Side-chain requirements of a minibinder against a bacterial response regulator

The starting design was a 77-residue minibinder, modelled with a loop and the helix that follows it lying across a partly hydrophobic face of its target, a response regulator from a Cyclobacteriaceae bacterium. All structures and outcomes described here were computed, and no affinity measurement supports them.

Target sequence: MSKVLLVDDEEDICILLSQILAKEGFETTYVLNLEDARERLSTERYDSAFIDLNLPDGIGSQLIPLIKEKDSDTKVIVISAFDSGLAKASKEGADYLIKKPFSRSIVLSALNDLDLR

Starting binder sequence: QPTLEEALAALRRDPEPFRAALRAKGFDADLSDEELAELFVRLWEKGAARVVAASPDDPRAVVFRLGDDVFELRPAQ

Predicted structure:
Amino acid sequence: MSKVLLVDDEEDICILLSQILAKEGFETTYVLNLEDARERLSTERYDSAFIDLNLPDGIGSQLIPLIKEKDSDTKVIVISAFDSGLAKASKEGADYLIKKPFSRSIVLSALNDLDLR
Amino acid sequence: QPTLEEALAALRRDPEPFRAALRAKGFDADLSDEELAELFVRLWEKGAARVVAASPDDPRAVVFRLGDDVFELRPAQ
Repeated sequence: MSKVLLVDDEEDICILLSQILAKEGFETTYVLNLEDARERLSTERYDSAFIDLNLPDGIGSQLIPLIKEKDSDTKVIVISAFDSGLAKASKEGADYLIKKPFSRSIVLSALNDLDLR
Repeated sequence: QPTLEEALAALRRDPEPFRAALRAKGFDADLSDEELAELFVRLWEKGAARVVAASPDDPRAVVFRLGDDVFELRPAQ
């Protein structure tokens, strides 16, 4: 059973992504800020993570080194409205980049491209 | 204040205001009408979509808040 961490301060987006991913058979957990994401990552391994860059307590790309140190096989998908944030996340080791606006089909394409479904 | 059943019936009658609210949040809502209804139920149950006012332009319409965005649903006549 594949586990996914969702990190986004907009809970409605987390609920939406959780619905999309649950229909694909993923077990999802979501957190709304950087601090709670760090806590989850300290106690659990995930197969993938969807991360928004703009969090109330910092830049979400800060999680990439922590995730990769814990398990270099974990796939990191970054979602952002800004090209500059996506470019930085790519340099920091993100495996996939999604620019807003996104859709259900874009999420499914990311899963296919990463061999997660 | 509408019940979930009344809100859901209004949503099923005209889902476009909800789709527009999702687009404003950066999601191009390529969900079916059934998937939208499921999402609305989950948002309602989590308190992420909540009633904030009656519409000033139509006393039968209800304004919902979804994060920083709002949308209206019209109950049955």

The binder's loop ran alongside target residues F102 to S105 and placed F27 against the target's L16 and I20. Its third helix covered the target's I15, L16 and Q19, while K25, on its second helix, met the acidic target residues E10 and D12. Each candidate was made from the template, meaning the best design so far, and compared with it. All mutations were in the binder.

The first candidate was D30Y/L31Y/L66F. Loop residue D30 had hydrogen-bonded to the target's R104 and S105, L31 had rested against R104, and L66, on the second strand, had touched the target's D12. The modelled interface deteriorated severely, and the mutations were discarded. No reliable binding arrangement emerged. The aromatic rings may have crowded the site or displaced useful polar contacts, but their effects could not be separated.

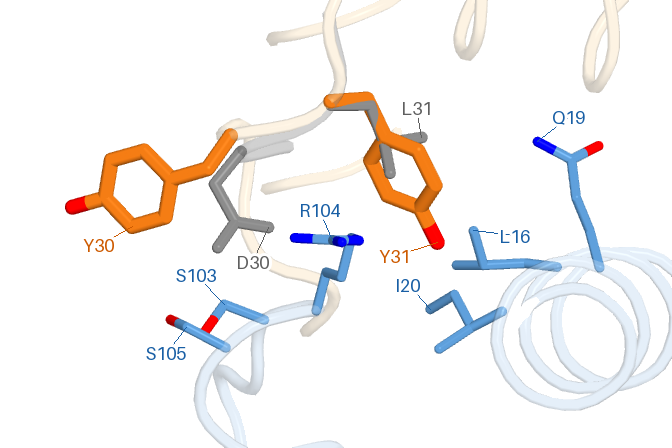
D30Y and L31Y, overlaid on the template's pose near target S103, R104 and S105, with old side chains in gray, new ones in orange and target residues in blue. In every panel, a dashed line is a polar contact in that particular model; the text counts only contacts that most of the models share.

E35Y replaced a third-helix glutamate that formed a salt bridge with the target's R104 and a backbone hydrogen bond with Q19. It ranked worse and was not kept. The tyrosine preserved the bond to Q19 and lay against Q19, K23 and R104, but the salt bridge was gone, and binder D30 lost its contacts with S103 and R104. Added surface apparently did not compensate for the missing charge pair.

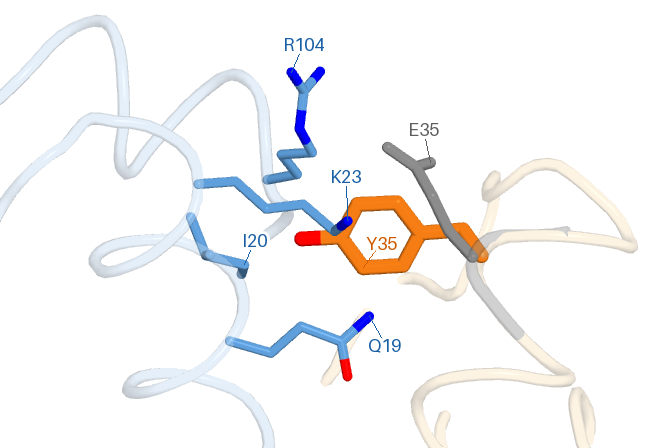
E35Y beside target Q19, I20, K23 and R104.

L66I exchanged the leucine touching the target's D12 for its isomer. The result was a large predicted loss, and the template stood. The binder could no longer be placed with confidence, an effect that this modest contact did not explain.

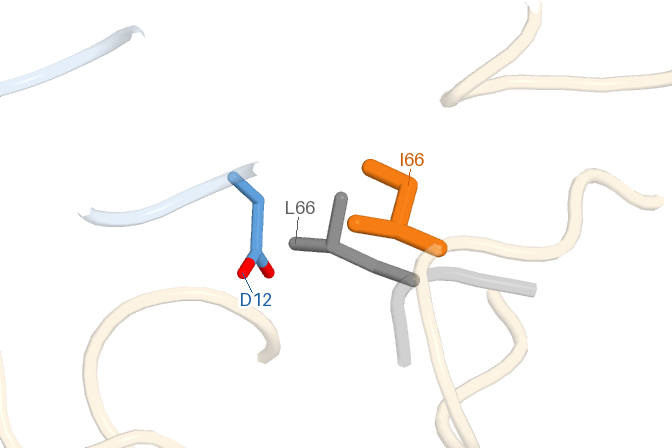
L66I beside target D12.

F27M/D30Q/E35W altered three residues that met the target's R104. F27 had also reached L16, I20, F102 and S103, D30 had bonded to S105, and E35 to Q19. This candidate ranked far worse and was dropped. Its position on the target was uncertain. Removing the phenyl ring and both carboxylates plausibly undermined this side of the site, though no single mutation could be blamed.

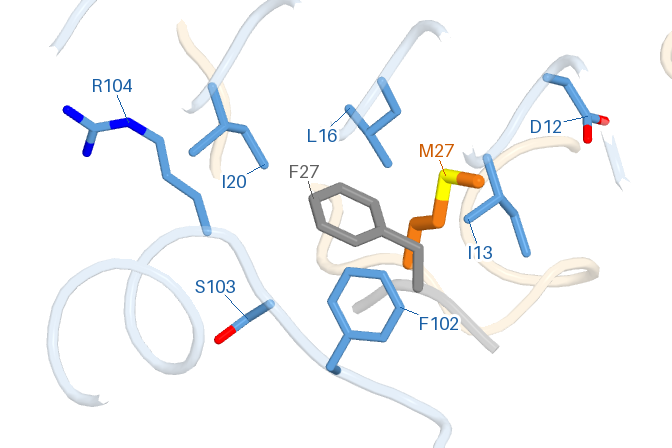
F27M among target L16, I20, F102, S103 and R104.

K25H changed the lysine that paired with the target's E10 and D12 and leaned on I13. The modelled interface deteriorated sharply, so lysine stayed. No dependable complex was obtained. Histidine is shorter and mostly uncharged at neutral pH, which probably made it a poor partner for the acidic patch.

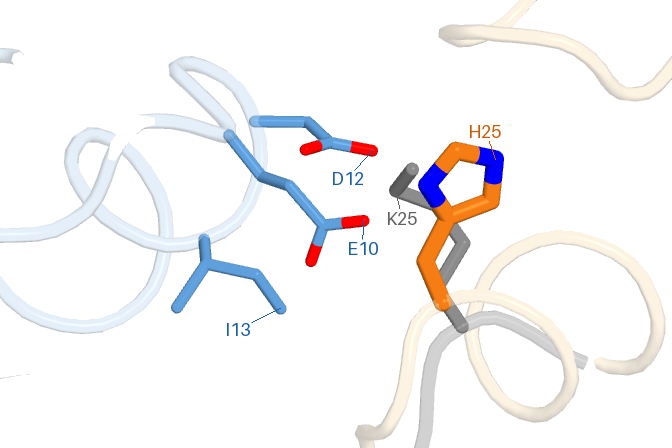
K25H beside target E10, D12 and I13.

K25R/E35D/L39M changed that same lysine, the glutamate paired with the target's R104, and a third-helix leucine that covered I15 and L16 and made a backbone hydrogen bond with Q19. Although each substitution was conservative, together they brought a large predicted loss and were rejected. The model settled on no convincing placement, leaving the responsible mutation unidentified.

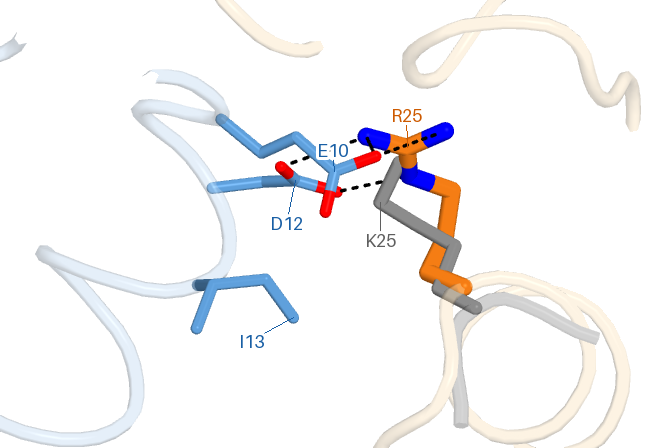
K25R beside target E10, D12 and I13.

L39W enlarged the residue over the target's I15 and L16. It ranked worse, and leucine was retained. The tryptophan reached L16 and I20 but gave up I15 and the bond to Q19. Binder L43 gained contact with L16, while F27 lost L16 and R104. The indole seemed to compete with F27 for the same hydrophobic surface.

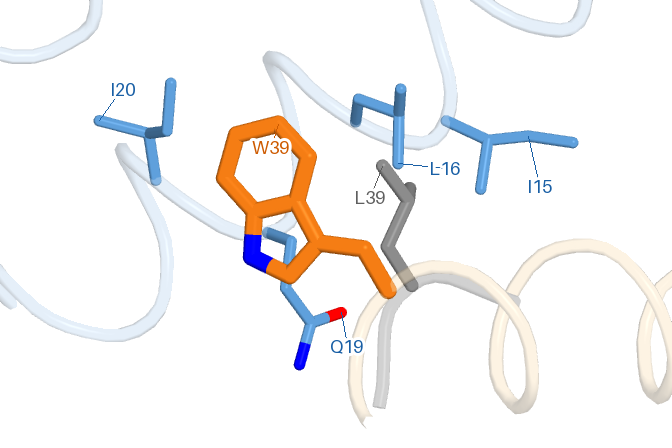
L39W among target I15, L16, Q19 and I20.

D28E lengthened a loop residue whose only contact had been a hydrogen bond between its backbone and that of the target's F102. The modelled interface improved, and this candidate became the template. The glutamate kept that bond and also lay along P101, F102 and S103. Its extra methylene probably supplied the reach to cover the target loop without disturbing the backbone pairing.

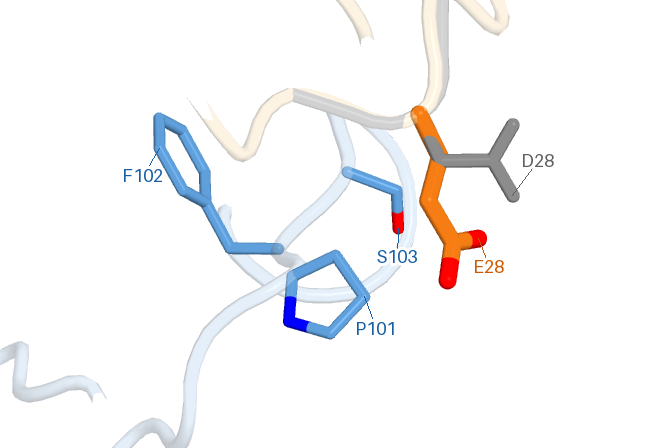
D28E beside target P101, F102 and S103.

G67Q added a side chain at a loop glycine that had only grazed the target's D12. A predicted loss followed, and glycine remained. The glutamine touched E10 and hydrogen-bonded to the backbone of E11, but binder K25 lost I13, and E28 no longer lay against F102 and S103. The new contacts may have pulled the binder away from more useful ones.

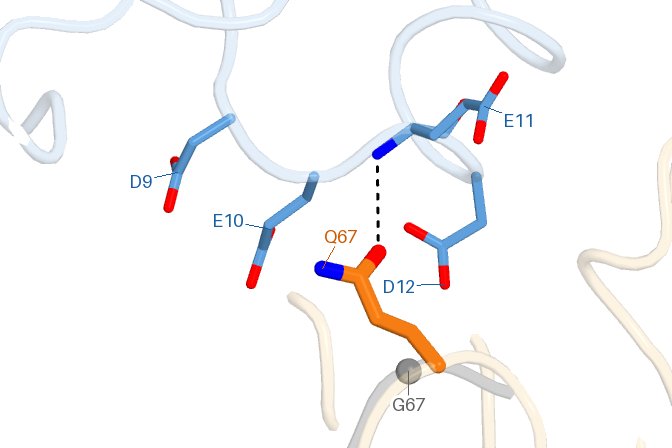
G67Q beside target D9, E10, E11 and D12.

In Q1L/A48V/D69T, neither Q1 nor D69 had made a lasting contact with the target, and loop residue A48 had just brushed I15. The candidate ranked better, and all three mutations passed into the template. V48 now fitted against the target's E11, D12 and I15, whereas L1 and T69 made no stable contacts. Filling a gap with valine was the most direct explanation, although indirect contributions from the other two could not be excluded.

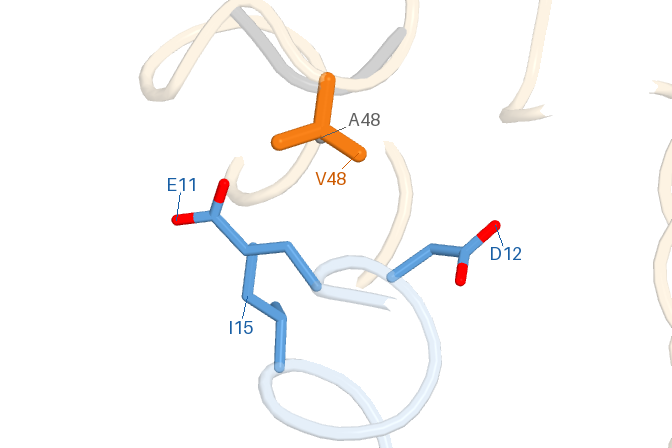
A48V beside target E11, D12 and I15.

V48P then replaced the valine lying against the target's E11, D12 and I15. The modelled interface deteriorated, and valine was kept. Proline held no persistent contact, and binder R42 lost a hydrogen bond to the target's Q19. This was consistent with a useful role for valine, though proline might also have reshaped the loop.

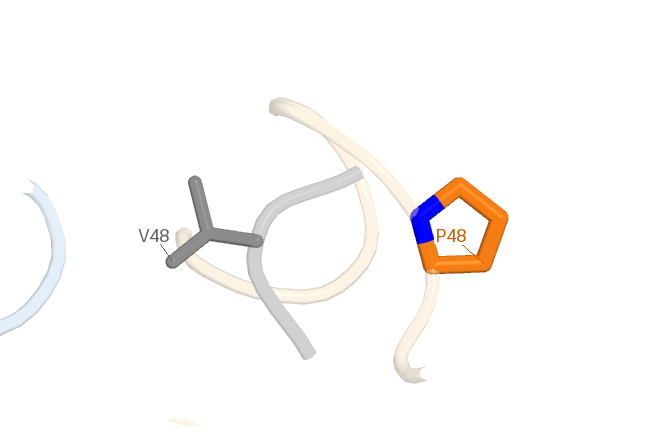
V48P, with the template overlaid on the candidate's pose and no target residue near enough to be drawn.

L43E put a charge in place of a third-helix leucine that contacted the target's D12 and I15. It ranked far worse and was set aside. No trustworthy arrangement was found, probably because a carboxylate would both be repelled by D12 and cover the hydrophobic I15 poorly.

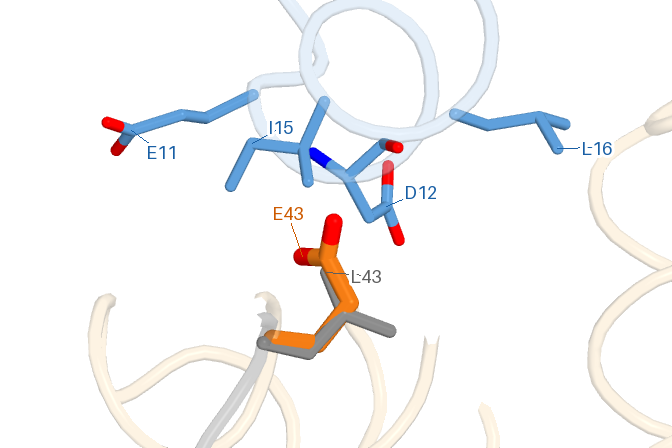
L43E, overlaid on the template's pose near target E11, D12, I15 and L16.

K25R was next made alone, at the lysine bridging the target's E10 and D12. It gave a predicted gain and joined the template. Arginine maintained both salt bridges, though without the lysine's additional packing against D12 and I13. Its broad guanidinium group may have engaged the carboxylates more effectively. The earlier loss with K25R/E35D/L39M therefore probably reflected the other mutations or the older background.

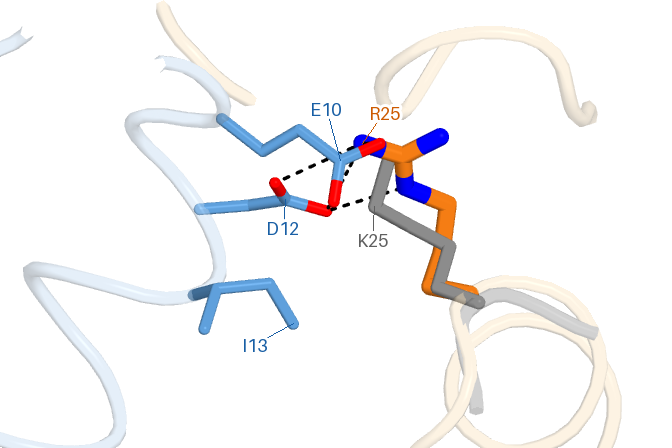
K25R beside target E10, D12 and I13.

D30I removed the aspartate that rested on the target's S103 and R104 and hydrogen-bonded to the backbones of R104 and S105 and to the S105 side chain. The predicted loss was large, and the template was unchanged. Isoleucine merely skimmed R104, while binder E28 lost its packing against P101 and F102, and L31 lost R104. A hydrocarbon side chain cannot accept hydrogen bonds, and without them the whole loop appeared to loosen.

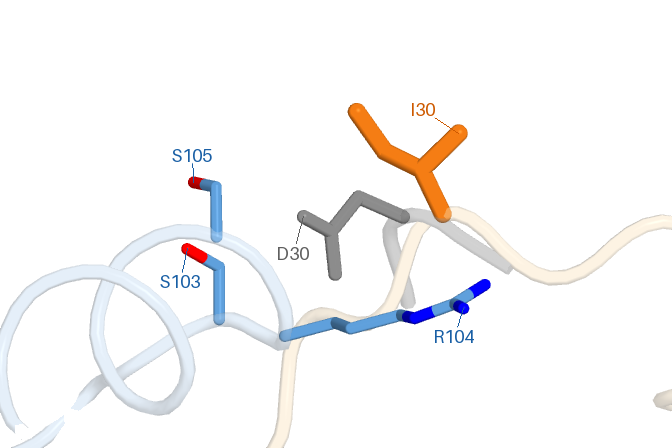
D30I beside target S103, R104 and S105.

F27Y/E35P/L39D changed the ring lodged between the target's L16, I20 and F102 to R104, the glutamate paired with R104, and the leucine over I15 and L16. It ranked worse and was not adopted. Y27 kept the ring's contacts except R104, P35 had no consistent partner, and D39 touched only L16. Binder E28 and D30 also lost some hold on the target loop, although L43 gained L16. The missing salt bridge, a proline in the helix and a charge on hydrophobic surface could each have contributed.

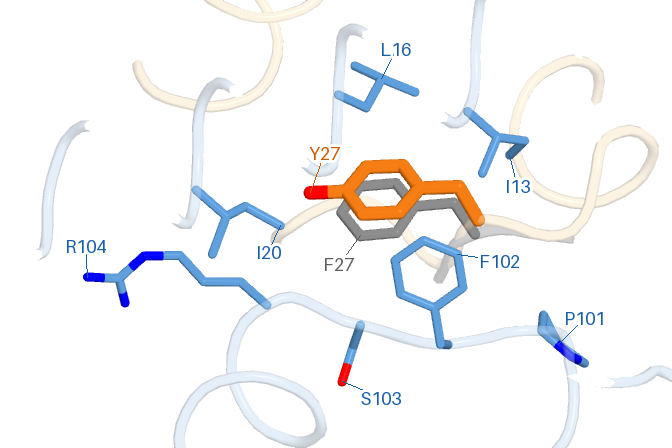
F27Y among target L16, I20, F102, S103 and R104.

F27D substituted a small acid for the phenylalanine that spanned the target's L16, I20, F102, S103 and R104. The modelled interface deteriorated greatly, and phenylalanine was retained. The aspartate lost those contacts and lay near the like-charged D12. Binder A29 and L31 moved onto L16, and A29 formed a backbone bond with R104, while G26 lost its backbone bond with F102. The loop seemed to have slipped once its hydrophobic anchor was gone.

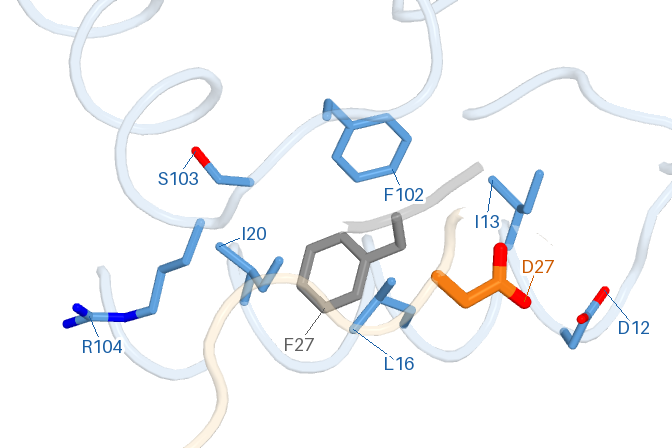
F27D among target D12, L16, I20 and F102.

L66I was tested again on the current template, where the leucine still touched the target's D12. The ranking was essentially unchanged, and leucine stayed. Isoleucine made the same contact. The contrast with the earlier large loss suggested that the improved template was more tolerant, or that the first prediction had been fragile.

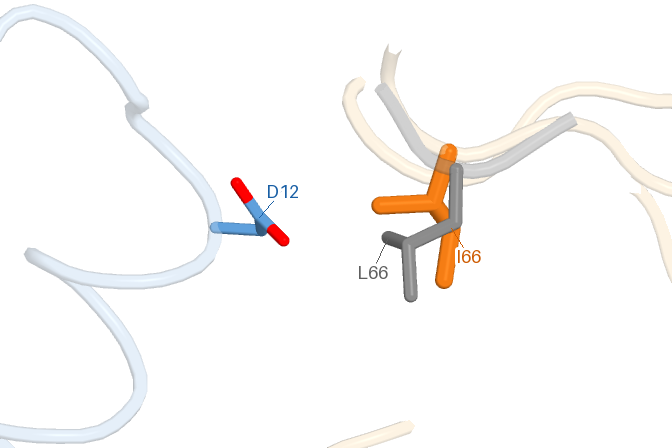
L66I beside target D12.

R25M replaced the arginine paired with the target's E10 and D12 with a long, neutral side chain. It ranked far worse, so arginine remained. Methionine touched D12 but could form no salt bridge, and binder E28 lost its packing against F102 and S103. Together with the histidine result, this implied that length and positive charge were needed together.

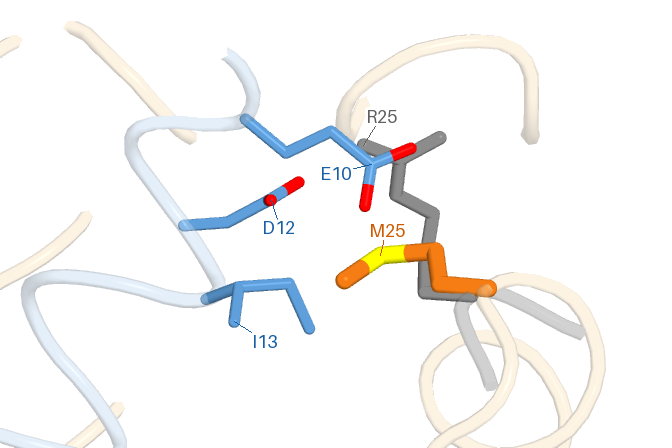
R25M beside target E10, D12 and I13.

The best design overall carried Q1L/K25R/D28E/A48V/D69T. It ranked far better than the starting design, and its interface was predicted with confidence.

Final binder sequence: LPTLEEALAALRRDPEPFRAALRARGFEADLSDEELAELFVRLWEKGVARVVAASPDDPRAVVFRLGDTVFELRPAQ

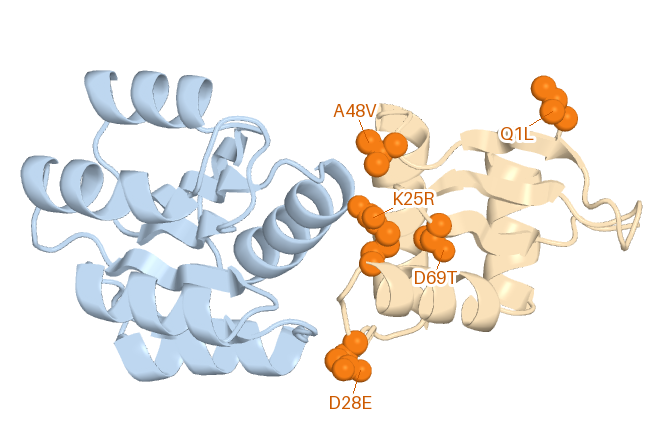
The final complex, with the target in pale blue, the binder in pale orange and the side chains that differ from the start as orange spheres.

For this target, the predictions favored a hydrophobic center flanked by complementary charges. The center was best served by phenylalanine at binder position 27, against target L16, I20 and F102, and by leucines at 39 and 43 over I15, with valine at 48 apparently extending the cover. On one flank, target E10 and D12 called for a long cation at 25, preferably arginine. On the other, the models favored glutamate at 28 along P101 to S103, aspartate at 30 bonded to R104 and S105, and glutamate at 35 paired with R104, with binder residues 26 and 28 bonded backbone to backbone with F102. They disfavored acids at 27 or 43, uncharged residues at 25, 30 or 35, and proline at 48. Added bulk at 35, 39 or 67 was also best avoided, since the contacts it created came at the expense of established ones.